Student: The target is an anti-sigma factor antagonist from Actinoplanes, or possibly one domain of it, and the binder is a 76-residue minibinder.

Target sequence: MRITTRHDDDATRLVLAGDLDMATTAVLDDSVTAVLTTTRPRRLVIDAEGLAFCDSSGIHALMRARDRAQRQGTSFVVANPVGIARRTLEITGLLDVLTTATPPAES

Starting binder: DDEDEDEWFLIFLEEMKEKIERELRELEEEEEAKGEGDEDEEEEEEREEEIELLKRLLRSFDEHMRQFRRQMRRNQ

Co-folded model of the target and the binder:
């Protein structure tokens, strides 16, 4: 799993490449922690176009990231899920939840 | 508290696993019924691929739940 971080004025985009599973979720957790504690953007976008596989551990990591961003008032969305990863989110009922941007807090 | 949220997530994982098991069972029933021979080859391949995906996902969920329960005991 590799994550490329891209910063815009009010958004940070984490571009995922590879598998998100039990062996790699720490990479995502650490990147999200760094973004939420250091950059503090209005929006956090997880770009899943390069996400090849996502299992139950990967789902858990995405939900943790969403909850942490929401608690801080940062808008969260997963963008561009495709292929097997998209189907996994569909079957588990999480595709709509994760791909619908949460509203940012105004303060 | 955080412990209550952890228990809620285990229940949530179990719920997702049950959805996957139901989907897998439906696909396997369709495969058994295909003895009629009306189905085209593209649909058969698609179903077989989805069955394999669901089986891999089920194994992943079982391992995840086992790991999560083990971690909860260590934190006691």
């Amino acid at each position: 799993m590799r994550i490329t971080t891209r910063h815009d004025d009010d958004a940070t985009r984490l571009v995922l490449a590879g598998d998100l599973d039990m062996a790699t979720t720490a990479v995502l957790d650490d990147s999200v922690t760094a973004v939420l504690t250091t950059t503090r953007p209005r929006r956090l976008v997880i770009d899943a176009e390069g996400l090849a596989f996502c299992d139950s551990s990967g789902i858990h990591a995405l939900m943790r990231a969403r909850d942490r961003a929401q608690r801080q008032g940062t808008s969260f969305v997963v963008a561009n899920p495709v292929g097997i990863a998209r189907r996994t989110l569909e079957i588990t009922g999480l595709l709509d939840v994760l791909t619908t941007a949460t509203p940012p807090a105004e303060s | 508290d955080d412990e209550d949220e952890d228990e809620w997530f285990l229940i949530f994982l179990e719920e997702m696993k049950e959805k996957i098991e139901r989907e897998l069972r439906e696909l396997e029933e369709e495969e058994e019924a295909k003895g009629e021979g009306d189905e085209d080859e593209e649909e058969e391949e698609e179903r077989e691929e989805e069955i394999e995906l669901l089986k891999r996902l089920l194994r992943s969920f079982d391992e995840h739940m086992r790991q999560f329960r083990r971690q909860m005991r260590r934190n006691q």

What is the site like?

Tutor: It is mostly helical. The target's I59, I91, T92 and L94 offer a largely nonpolar surface, bordered by polar D55, S56, H60 and R87. Two binder helices lie across it, the first carrying F9, F12 and M16, the second running through E50, L57 and H64. All structures and binding effects here are computed predictions, with no laboratory measurement behind them.

Student: What does the binder mutation E5D do?

Tutor: Predicted binding is essentially unchanged. In the first helix, E5 only grazes the target's R71, and the shorter aspartate has no lasting partner, so there seems little to lose. The binder's F68 also comes against the target's H60. The starting design remains the current lead.

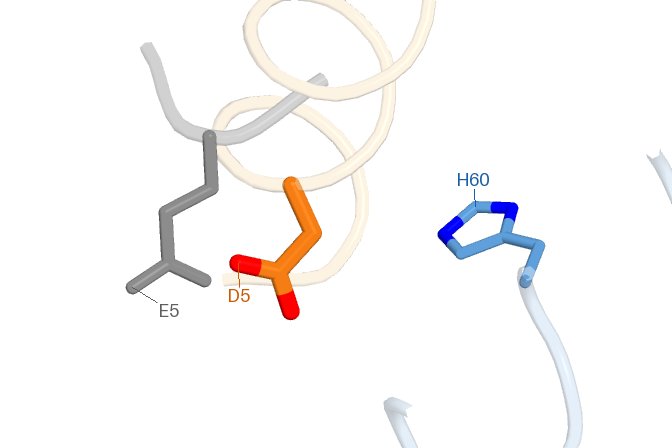
E5D near the target's H60, with the old binder overlaid on the new pose, the old side chain gray, the new one orange and target residues blue. Dashes in these pictures mark polar contacts in a single prediction; only those that persist from model to model count as bonds in the text.

Student: What about M16E, E50K and F61Y together?

Tutor: That mutant is a predicted loss, with no reliable placement on the target. Originally, M16 rests on the target's I59, T92 and L94, E50 forms a salt bridge with its R87, and F61 lies against its S56 and I59. A buried charge, a reversed charge and an added hydroxyl could each hurt, but their effects cannot be separated.

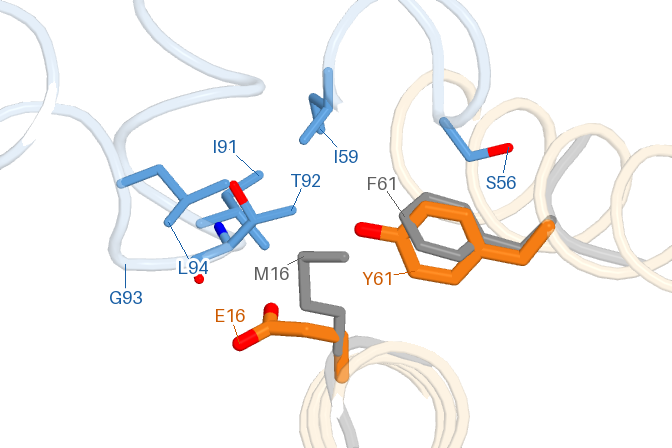
F61Y and M16E, overlaid on the earlier design's pose, with the target's S56, I59, I91, T92, G93 and L94.

Student: And H64F, in the second helix?

Tutor: A loss is predicted, and the binding pose becomes uncertain. The binder's histidine nestles against the target's S56 and H60, hydrogen bonding to both. Phenylalanine keeps a ring but cannot make those bonds, which may be the cost.

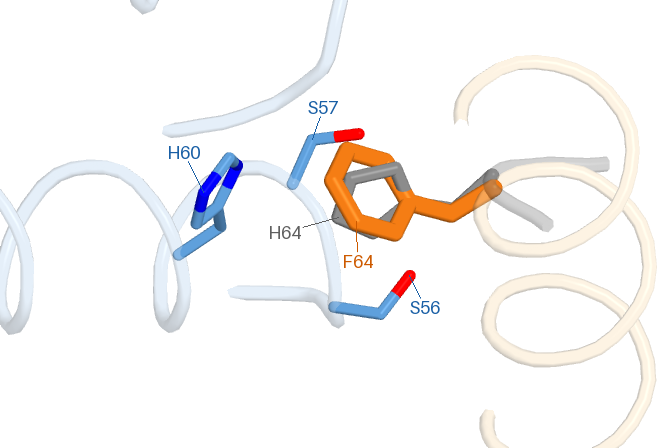
H64F with the target's S56, S57 and H60.

Student: How does F9Y fare?

Tutor: It brings a predicted loss, again without a dependable pose. The binder's F9 leans on the target's H60. Tyrosine adds only a hydroxyl, so perhaps that group lacks room or a partner.

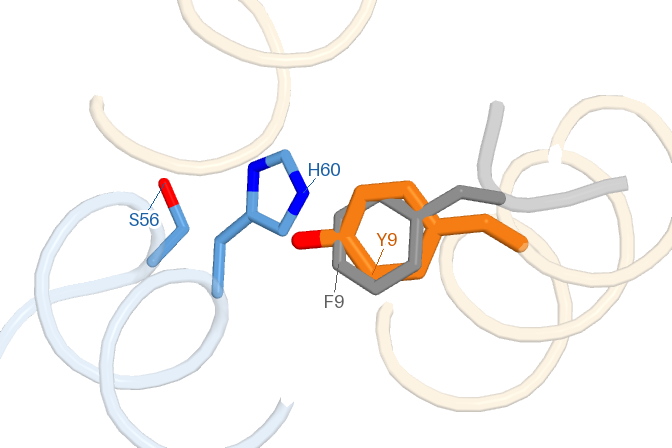
F9Y beside the target's S56 and H60.

Student: What happens with H64V?

Tutor: The prediction is a loss, and the complex cannot be placed with confidence. Valine is short, branched and unable to replace the histidine's hydrogen bonds to the target's S56 and H60. As with phenylalanine, a nonpolar side chain seems poorly matched to these neighbors.

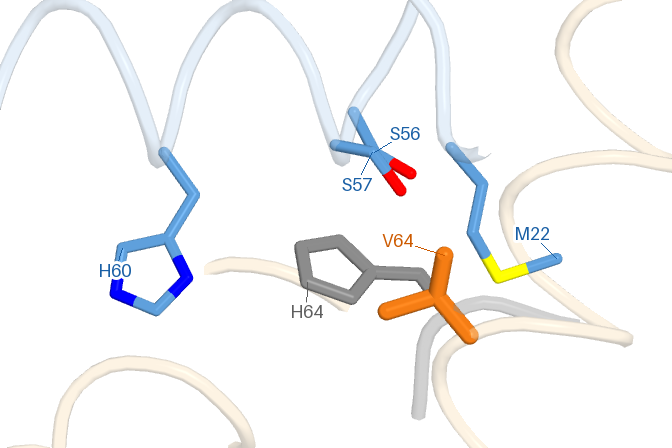
H64V among the target's M22, S56, S57 and H60.

Student: Suppose D1S, F12W and H64K come together.

Tutor: They give a predicted gain, and this mutant becomes the current lead. Where F12 touches the target's L94, the larger tryptophan also covers I59 and T92. The binder's K64 lies along the target's S56, S57 and H60, though close to the like charge of its R64. The binder's S1 brushes the target's R71, whereas D1 has no stable contact.

Elsewhere, the binder's F9 reaches the target's I59 as M16 leaves it, and K19 hydrogen bonds to the backbone of the target's I91. The binder's E5 now sits near the target's negative D67. Broader nonpolar coverage is a plausible reason for the gain, but no mutation is tested alone.

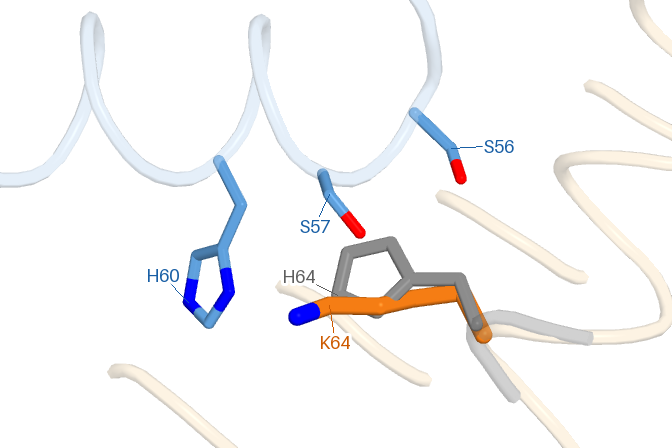
H64K alongside the target's S56, S57 and H60.

Student: What does E5H do to that lead?

Tutor: It yields a predicted gain and is carried forward. The binder's E5 has a salt bridge to the target's R71 but also presses against D67, a like charge. Histidine, mostly neutral, settles against the target's M63, R64 and D67, probably exchanging repulsion for packing. The binder's K64 is also no longer close to the target's R64, although the binder's D2 now approaches the target's D67.

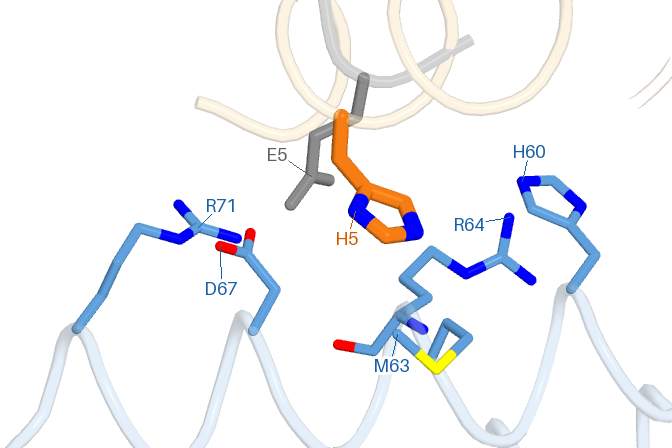
E5H with the target's H60, M63, R64, D67 and R71.

Student: How about D2N, W12F and L57W?

Tutor: The predicted loss is large. The binder's N2 gives up the aspartate's salt bridge to the target's R71, along with its repulsion from D67. Of the target's I59, T92 and L94, phenylalanine at 12 retains only L94. Binder position 57 shifts from the target's T88 and I91 to D55, S56 and T88, putting a bulky ring by polar groups. The binder's H5 also leaves the target's M63 and R64. New contacts, including a salt bridge from the binder's E23 to the target's R87, apparently cannot compensate.

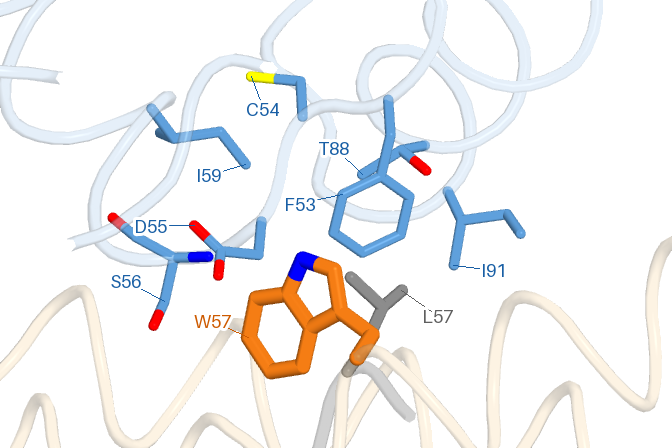
L57W amid the target's F53, C54, D55, S56, I59, T88 and I91.

Student: And M16T with K64L?

Tutor: This pair comes out as a predicted loss. Threonine at 16 still touches the target's T92, as methionine does. Leucine at 64 keeps contact with the target's S56 but loses S57 and H60, including a hydrogen bond the lead's lysine makes to H60. The binder's H5 also slips off the target's M63 and R64. This fits a polar preference at 64, though M16T may contribute.

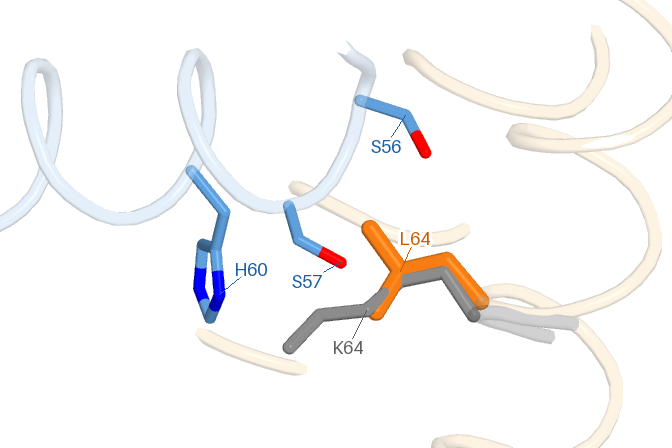
K64L next to the target's S56, S57 and H60.

Student: What comes of R56K and F61L?

Tutor: A large predicted loss. Binder position 56 still meets the target's F53, and binder position 61 still meets its S56. The binder's L57 parts from the target's I91, but the contacts do not explain so large a drop.

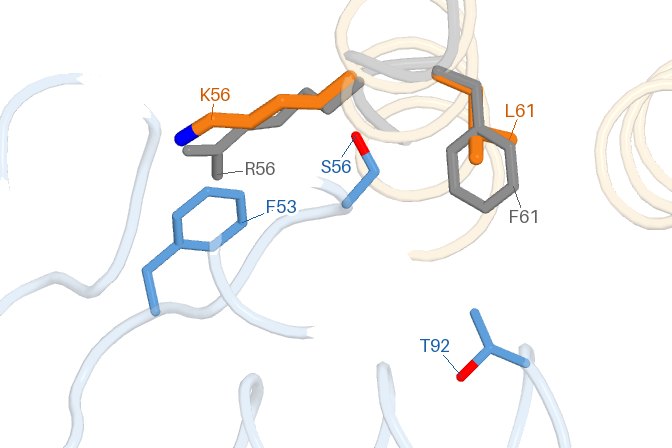
F61L and R56K with the target's F53, S56 and T92.

Student: Does E63V make a difference?

Tutor: No appreciable one is predicted, so the current lead stands. The binder's glutamate rests against the target's M22, which valine only skims. That contact seems to contribute little.

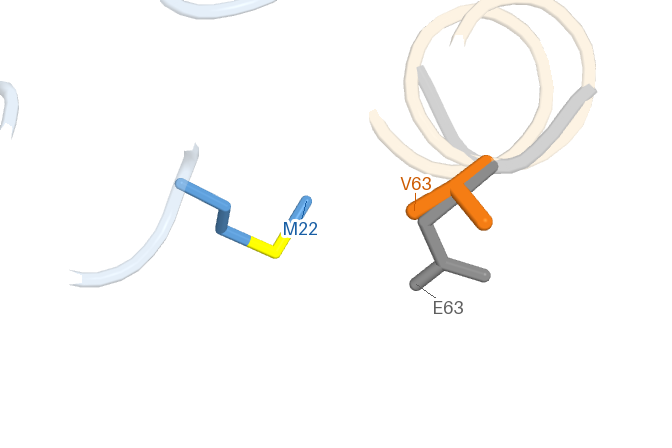
E63V near the target's M22.

Student: What about E50D?

Tutor: Predicted binding stays about level, and the lead keeps its glutamate. Aspartate is shorter but preserves the salt bridge to the target's R87. The binder's L57 loses touch with the target's I91 at no evident cost.

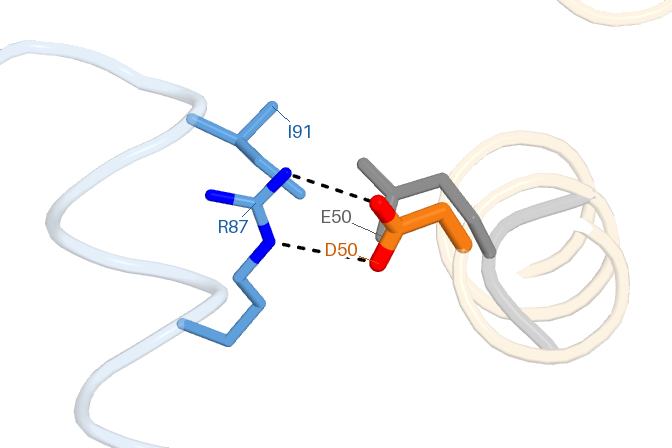
E50D with the target's R87 and I91.

Student: And E50S?

Tutor: Here the prediction is a loss. Serine hydrogen bonds to the target's R87 but cannot pair charges with it, and the binder's L53 comes away from the target's I84. Set beside aspartate, this suggests that negative charge matters more than exact length.

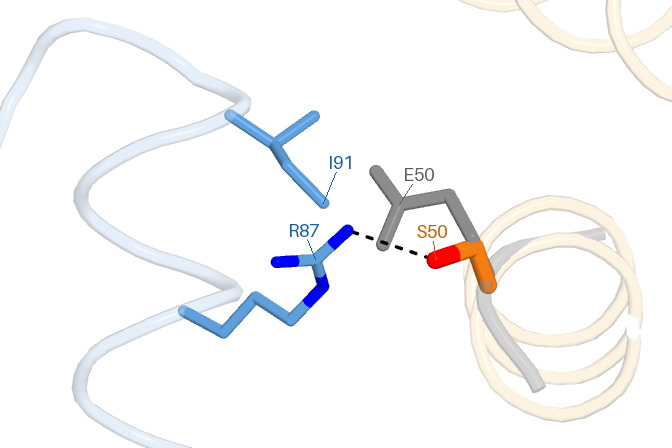
E50S with the target's R87 and I91.

Student: What is the effect of E23D?

Tutor: The predicted result is a tie, and the mutation is not kept. In the first helix, E23 just brushes the target's I91, while aspartate makes no persistent contact. The position appears peripheral.

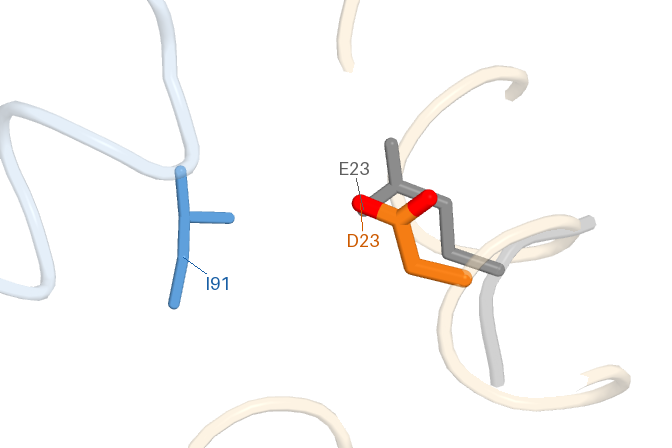
E23D near the target's I91.

Student: How do S1K and K64T fare?

Tutor: Together they cause a large predicted loss. Binder position 1 only grazes the target's R71 either way. Threonine at 64 hydrogen bonds to the target's S56 and S57 but no longer reaches its H60. The binder's S60 gains a hydrogen bond to the target's D55, while H5 and F9 lose the target's D67 and I59, respectively. Position 64 may need reach as well as polarity, although S1K could share the blame.

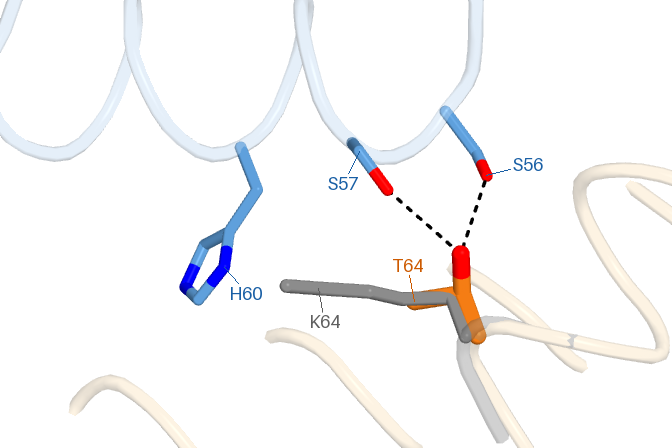
K64T beside the target's S56, S57 and H60.

Student: What happens with L53Q and R56Q?

Tutor: A large loss is predicted, with no trustworthy pose. In the lead, L53 fits against the target's I84, R87 and I91, and R56 lies on its F53. Glutamine makes the first position polar and the second shorter and uncharged, and either change might undo that packing.

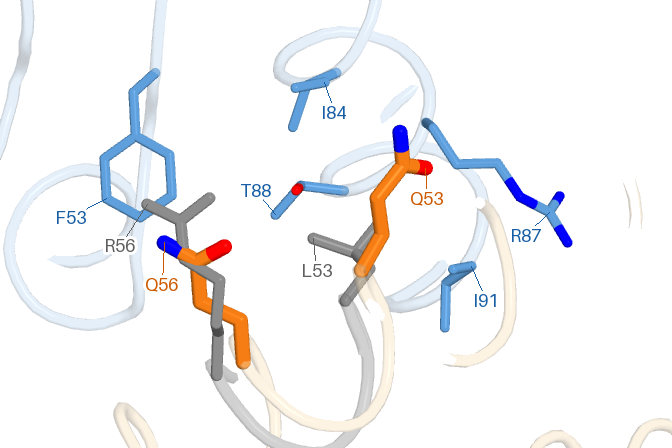
L53Q and R56Q with the target's F53, I84, R87, T88 and I91.

Student: And F61M with F68L?

Tutor: That is a predicted gain, making this mutant the current lead. The binder's M61 stays against the target's S56 and adds a hydrogen bond to it through the backbone. The binder's L68 only skims the target's H60, on which phenylalanine rests. The binder's L53 and L57 also lose the target's I84 and I91, respectively. Flexible, unbranched methionine may let the helix settle in a way that leucine or a ring does not, but neither mutation is isolated.

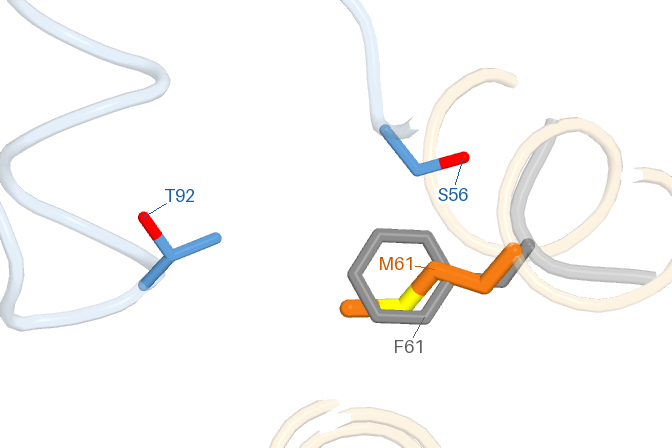
F61M with the target's S56 and T92.

Student: Which design is best overall?

Tutor: That one, carrying D1S, E5H, F12W, F61M, H64K and F68L. It shows a large predicted gain over the start, with a confidently modelled interface.

Final binder: SDEDHDEWFLIWLEEMKEKIERELRELEEEEEAKGEGDEDEEEEEEREEEIELLKRLLRSMDEKMRQLRRQMRRNQ

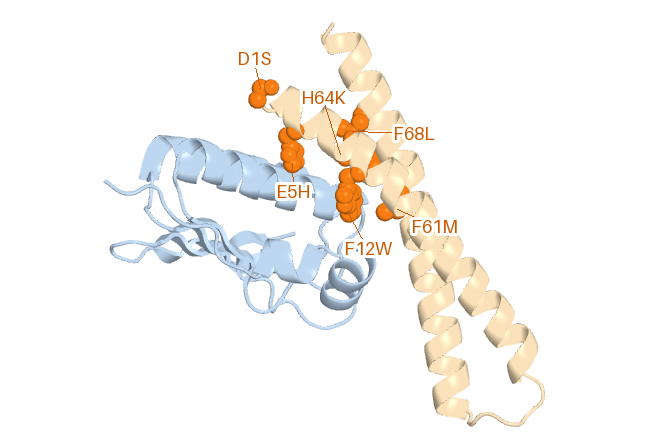
The whole final complex, with the target pale blue, the binder pale orange and side chains that differ from the start as orange spheres.

Student: So what does this target want from a binder?

Tutor: The predictions favor nonpolar coverage with well-matched polar edges. On the first helix, that means F9 against the target's I59 and H60, and W12 across its I59, T92 and L94. Binder position 5 does better with histidine than with an acid beside the target's D67.

On the second helix, they favor an acid at 50 for the target's R87, and a polar side chain at 64 long enough to hydrogen bond to the target's H60, such as lysine or histidine. The best design also keeps leucines at 53, 54 and 57 around the target's T88 and I91, R56 on the target's F53, and S60 and M61 against its S56. Support for the choices at 12, 53, 56, 57 and 61 comes from combined mutations, so it is less certain.

The predictions argue against tyrosine at binder position 9, removing the negative charge at 50, and nonpolar or short side chains at 64. Binder positions 23 and 63 appear tolerant of the substitutions tried.